A phenylalanine juts from between the two active-site cysteines of the target, Glutaredoxin-1 from Lophotrochozoa, with a proline and a tyrosine close by. Facing it is a helical minibinder of 90 residues.

Target sequence: MGATQSYSEEKMADVKKMIDAKINSKKVVVYSKTYCPFCKKAKDVLKQYNIPEDIEIIEIEDNPDCSAIQDYLCQITGARSVPRVFINGKCIGGGDETVALQKSGKLKGMLGL

Starting binder: QSSLEERFREILAQAENGEDAFDYLDRLIEEAAKALAESSRSAEEQIEIVAQEFERILEVFRKRYGMTEEEAEEMLAHIRRRLERALRRQ

Predicted starting complex, target first:
Amino acid sequence: MGATQSYSEEKMADVKKMIDAKINSKKVVVYSKTYCPFCKKAKDVLKQYNIPEDIEIIEIEDNPDCSAIQDYLCQITGARSVPRVFINGKCIGGGDETVALQKSGKLKGMLGL
Amino acid sequence: QSSLEERFREILAQAENGEDAFDYLDRLIEEAAKALAESSRSAEEQIEIVAQEFERILEVFRKRYGMTEEEAEEMLAHIRRRLERALRRQ
Repeated sequence: MGATQSYSEEKMADVKKMIDAKINSKKVVVYSKTYCPFCKKAKDVLKQYNIPEDIEIIEIEDNPDCSAIQDYLCQITGARSVPRVFINGKCIGGGDETVALQKSGKLKGMLGL
Repeated sequence: QSSLEERFREILAQAENGEDAFDYLDRLIEEAAKALAESSRSAEEQIEIVAQEFERILEVFRKRYGMTEEEAEEMLAHIRRRLERALRRQ
């Protein structure tokens, strides 16, 4: 699991509060890193639906709390990898899951379209 | 001698998918950047040595998970910039 230094309870409480609020703030919220090709794939899929006002992309690589953010995302979704894609406050997975939902035709309905 | 490439290959055995493997790769880059920033050797020579290891790692990643040559080139450029940034903080 690599180096596992515990974050202060205060830091994790702040990260939890921020993420819980953020994932419910827009129809689609994506935690992302700009240089990650899997993140680009997810963003390209979501762009096809032309709902930019309903999508928030959160690039985390330069956030000082990046590791704590990824660890909390792992706690609530089961994976710390990016992208983490939330629709209506629920994680649908990462880039592979986003592509699969589009291919099956389910993604449009999940977006309310 | 446990090179960065050997460490990455060991991590590959535990990775569930390409996104998971990419997260491990991302953390390995950060470890290498921190080690570079703490080194007393010539920084420019160290960057090239570390970058060459990551070029080999990216070839392993590309063959296993289907990253395109263009994506690998962009990632290597990102890695070089990240290592250079670590040195500027000294």

Every structure here, and every gain, loss or tie, is computed rather than measured. Mutations are always in the binder, and each mutant is built on and compared with the incumbent, the best design so far.

## Mutant 1: D26E

True or false: D26E weakens predicted binding.

Result: True, it weakens. On helix 2, both aspartate and glutamate form a salt bridge with target K33 and a hydrogen bond with target Y35. However, binder E19 and R82 each lose a hydrogen bond, suggesting that the longer side chain shifts the fit.

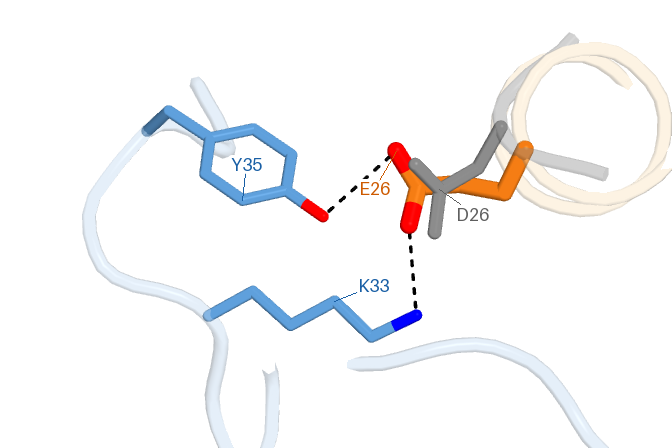
D26E beside target K33 and Y35, with the old side chain gray, the new one orange and target residues blue. These views use one predicted model apiece and draw its polar contacts as dashes; a bond that most other predictions lack is treated as absent in the text.

## Mutant 2: R85Q

Does predicted binding survive R85Q intact?

Result: Yes, essentially intact. Glutamine gives up the salt bridge from helix 4 to target D62, so that pairing appears dispensable. A tie leaves the incumbent in place.

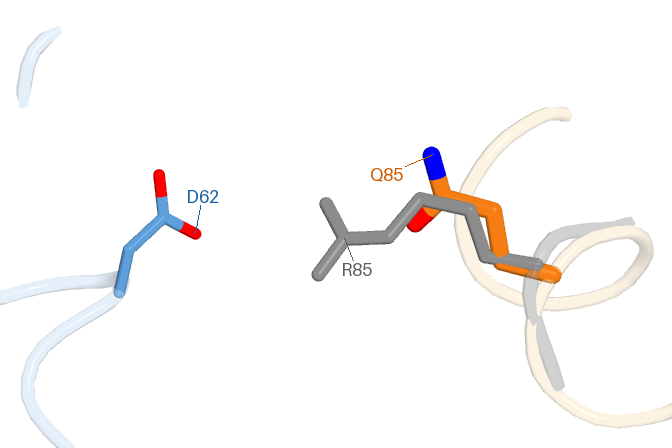
R85Q beside target D62.

## Mutant 3: R7Q/A13R

What is the net effect of R7Q/A13R on binding?

Result: No net effect is predicted. Neither helix 1 position has a lasting contact with the target, before or after.

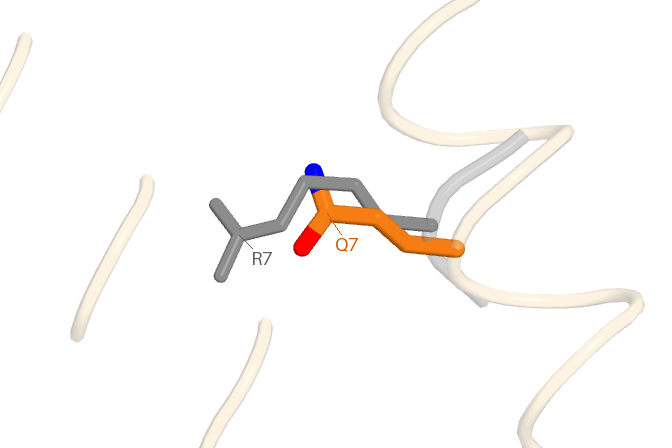
R7Q, with no target residue near enough to draw.

## Mutant 4: H78F

If we make H78F, do we lose affinity?

Result: No, predicted affinity is kept. The new ring on helix 4 still touches target Y35 and also reaches E61, while binder R82 loses its hydrogen bond to Y35. These changes may offset each other, and the histidine stays.

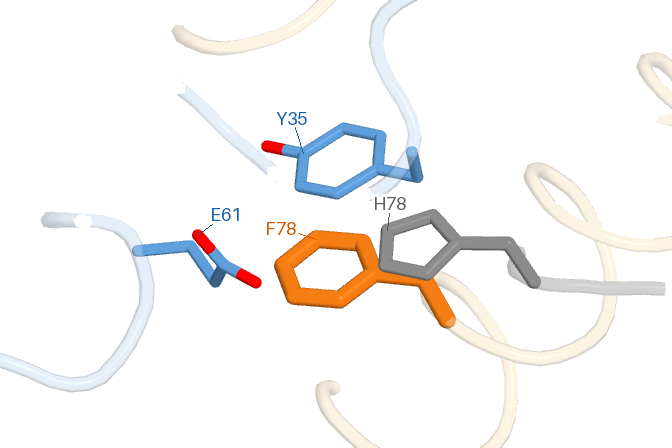
H78F beside target Y35 and E61.

## Mutant 5: M67F

Could M67F cost the binder some of its grip?

Result: No, the modelled grip tightens. This loop methionine only grazes target P37, whereas phenylalanine rests against both P37 and F38. A broad, rigid ring probably covers this nonpolar patch better, though contacts elsewhere also shift. M67F is carried forward.

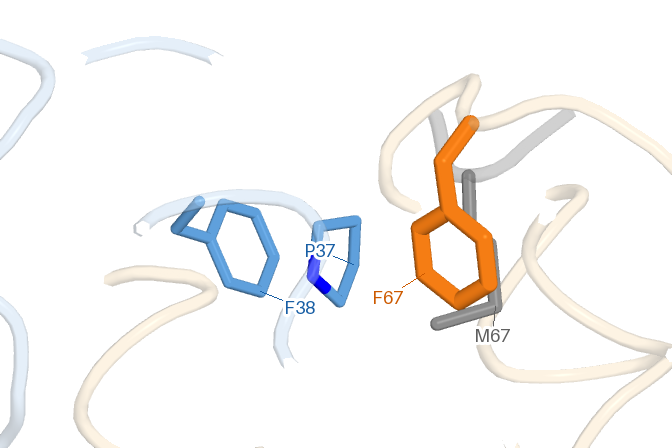
M67F beside target P37 and F38.

## Mutant 6: G18P/F22L

True or false: G18P/F22L makes a weaker binder.

Result: True, it is predicted to be far weaker. Binder F22 spans target Y35, C36, P37, F38 and V82, but leucine reaches only C36 and F38. Proline makes fuller contact with target F38 than glycine does, yet may strain helix 2. Either mutation could be responsible.

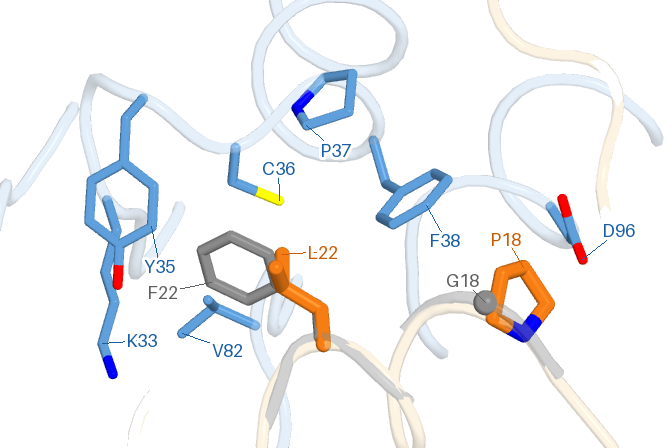
G18P/F22L among target K33, Y35, C36, P37, F38, V82 and D96.

## Mutant 7: E74A

Does binding come through E74A intact?

Result: No, computed binding weakens. Neither side chain at this helix 4 position steadily touches the target, so the contacts do not explain the loss.

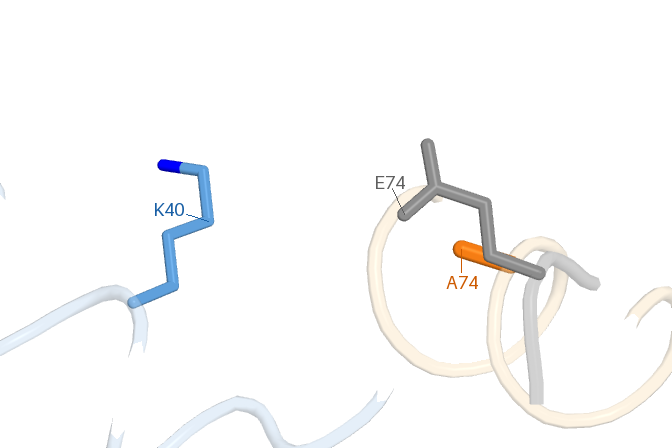
E74A near target K40.

## Mutant 8: I47A

What is the net effect of giving the incumbent I47A?

Result: A net gain in predicted binding. This helix 3 position lies outside the interface, and the contacts offer no reason for the improvement. I47A joins the incumbent.

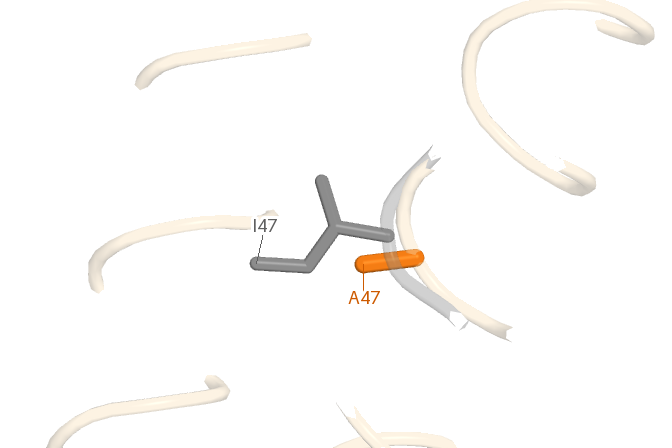
I47A, with no target residue in drawing range.

## Mutant 9: Q46M/E74A

If we make Q46M/E74A, do we lose affinity?

Result: No, we gain predicted affinity. Position 46, on helix 3, has no stable target contact, and position 74 only brushes target Y35 either way. Binder R82 loses its hydrogen bond to Y35, which hardly explains a gain. E74A alone hurts an earlier incumbent, but Q46M is never tested alone, so the credit stays with the pair. Both are kept.

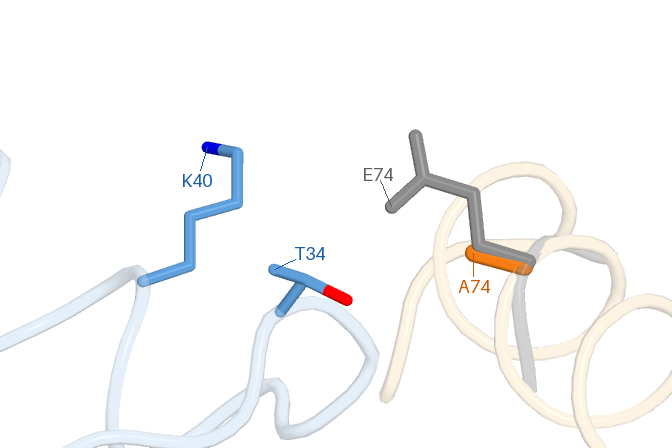
E74A near target T34 and K40.

## Mutant 10: F22M/M75I

Could F22M/M75I loosen the binder's grip?

Result: No, the predicted grip tightens. Methionine at position 22 keeps target Y35 and F38 but lets go of C36, P37 and V82. Isoleucine on helix 4 retains target Y35 and P37, and binder D23 regains contact with target S81. The pair may fit more comfortably despite touching less, and both are carried forward.

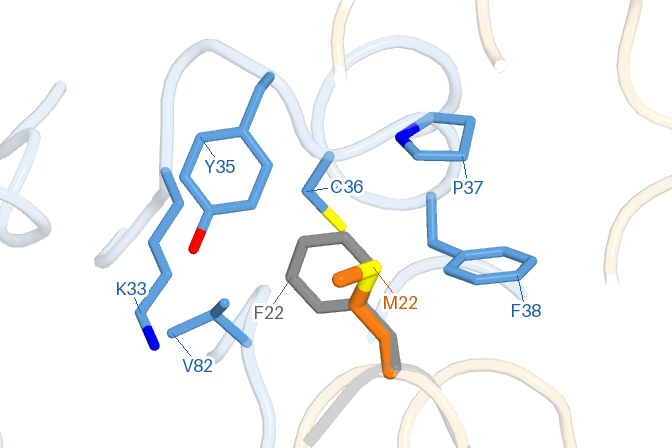
F22M among target K33, Y35, C36, P37, F38 and V82.

## Mutant 11: R85E

True or false: R85E weakens binding.

Result: False; predicted binding barely shifts. The salt bridge to target D62 disappears, as with glutamine. Since even charge reversal is tolerated, this position probably contributes little. The incumbent keeps R85.

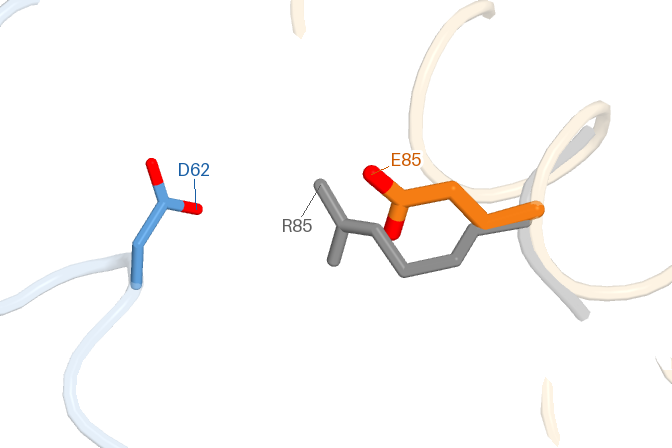
R85E beside target D62.

## Mutant 12: R7H/F8Y

Does binding survive R7H/F8Y intact?

Result: No, it is predicted to weaken. Neither helix 1 position engages the target in either form, leaving the loss unexplained by contacts.

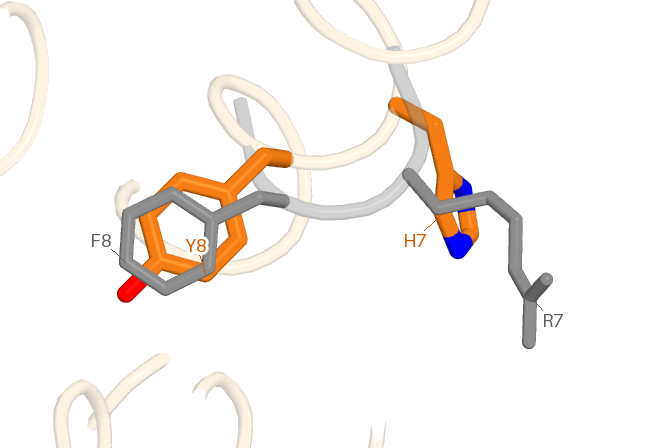
R7H/F8Y, with no target residue close enough to show.

## Mutant 13: S2F

What is the net effect of S2F?

Result: A net loss in computed binding. This loop position near the N-terminus holds no target contact before or after, but binder F61 comes away from target F38. The bulky ring may act indirectly by altering how the binder sits.

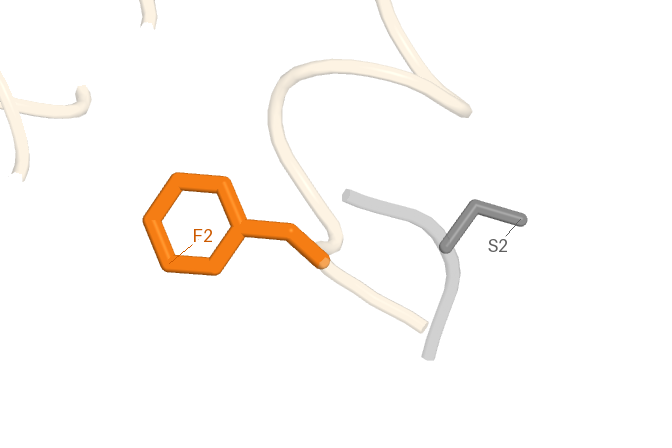
S2F, with the old binder overlaid on the new pose and no target residue near enough to draw.

## Mutant 14: E19H/R27Y

If we make E19H/R27Y, do we lose affinity?

Result: Yes, predicted affinity falls. From helix 2, binder E19 forms a salt bridge with target R84 and hydrogen bonds to the backbone of G95 and D96, despite nearby acidic side chains. Of these polar links, histidine keeps only the one to G95. Tyrosine at position 27 removes a like-charge pairing with target R80, but also the packing against it. Losses at either position could outweigh the reduced repulsion.

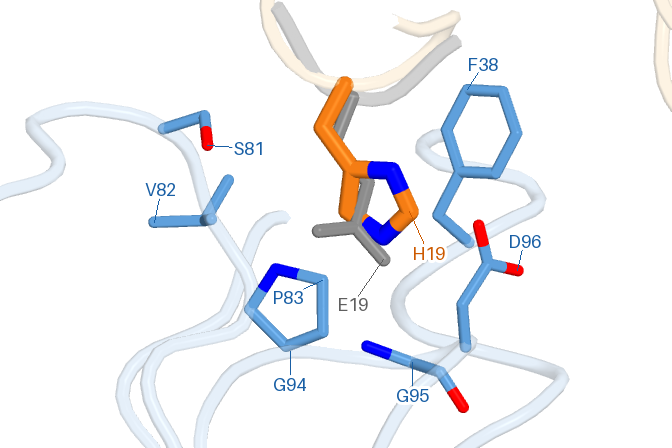
E19H among target F38, S81, V82, P83, G94, G95 and D96.

## Mutant 15: R7H/F61Q

Could R7H/F61Q cost the binder some grip?

Result: Yes, the modelled grip loosens sharply. Binder F61, on helix 3, leans on target F38, and polar glutamine loses that contact. Position 7 remains off the interface. Lost aromatic packing is a plausible cause, but R7H also appears in another unfavorable pair and may contribute.

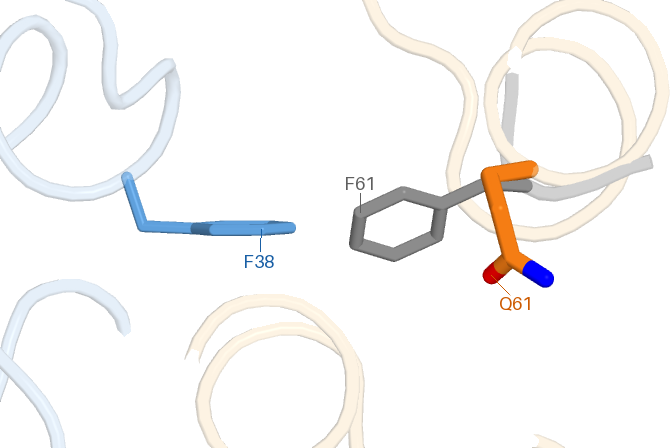
F61Q beside target F38.

## Mutant 16: K34R

True or false: K34R makes a weaker binder.

Result: False; expected binding hardly moves. This helix 2 swap preserves the positive charge, and neither residue holds a target contact. It is not adopted.

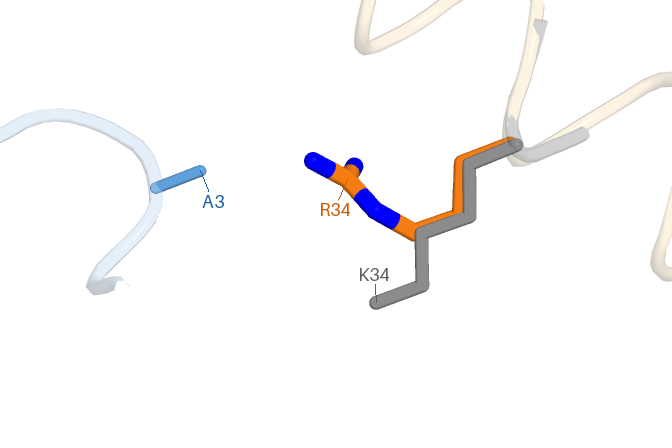
K34R near target A3.

## Mutant 17: D23W/H78I

Does binding survive D23W/H78I intact?

Result: No, predicted binding weakens greatly. Binder D23, on helix 2, hydrogen bonds to target Q70, forms a salt bridge with R80 and touches S81. Bulky, uncharged tryptophan merely lies against R80. Isoleucine at position 78 keeps target Y35 but loses E61, and binder R27 and F61 also disengage. The broken polar network is a likely cause, though neither mutation is tested alone.

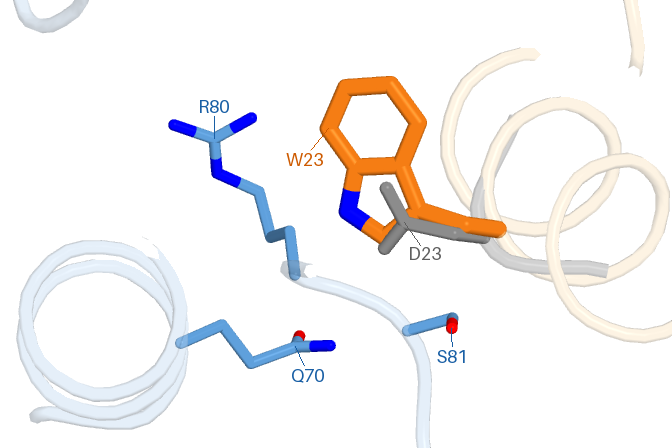
D23W beside target Q70, R80 and S81.

## What this target wants

The best design is mutant 10, which carries F22M/Q46M/I47A/M67F/E74A/M75I. It is predicted to bind far better than the starting design, and its interface is modelled with confidence.

Final binder: QSSLEERFREILAQAENGEDAMDYLDRLIEEAAKALAESSRSAEEMAEIVAQEFERILEVFRKRYGFTEEEAEAILAHIRRRLERALRRQ

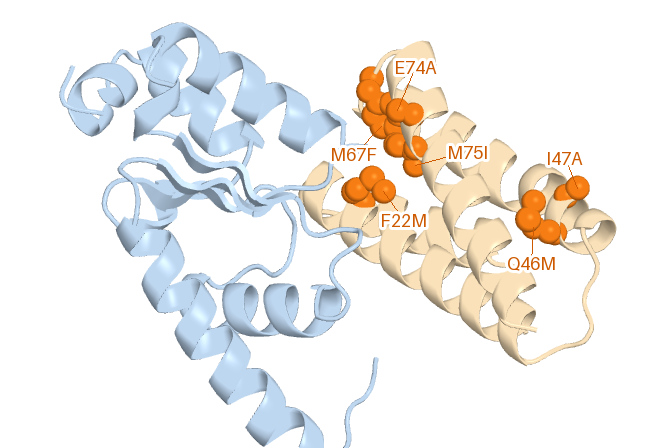
The final complex, with the target pale blue, the binder pale orange and side chains that differ from the start as orange spheres.

The predictions favor a nonpolar cover over target Y35, P37 and F38. Binder F61, Y65 and F67 gather aromatic rings around F38, with F67 the best supported by a single mutation. Binder M22 and I75, favored as a pair, complete the cover, so position 22 need not be aromatic.

Around that patch, the predictions favor acidic side chains on helix 2: E19 for target R84 and the G95 and D96 backbone, D23 for target Q70 and R80, and the short D26 for target K33 and Y35. Binder position 78 accepts histidine or phenylalanine, and position 85 tolerates either charge.

They argue against lengthening binder D26 and, less certainly because the mutations come in pairs, against replacing the acids at 19 and 23, making 61 polar, or combining proline at 18 with leucine at 22. Positions outside the interface also deserve care, since I47A improves predicted binding and S2F reduces it without either holding a target contact.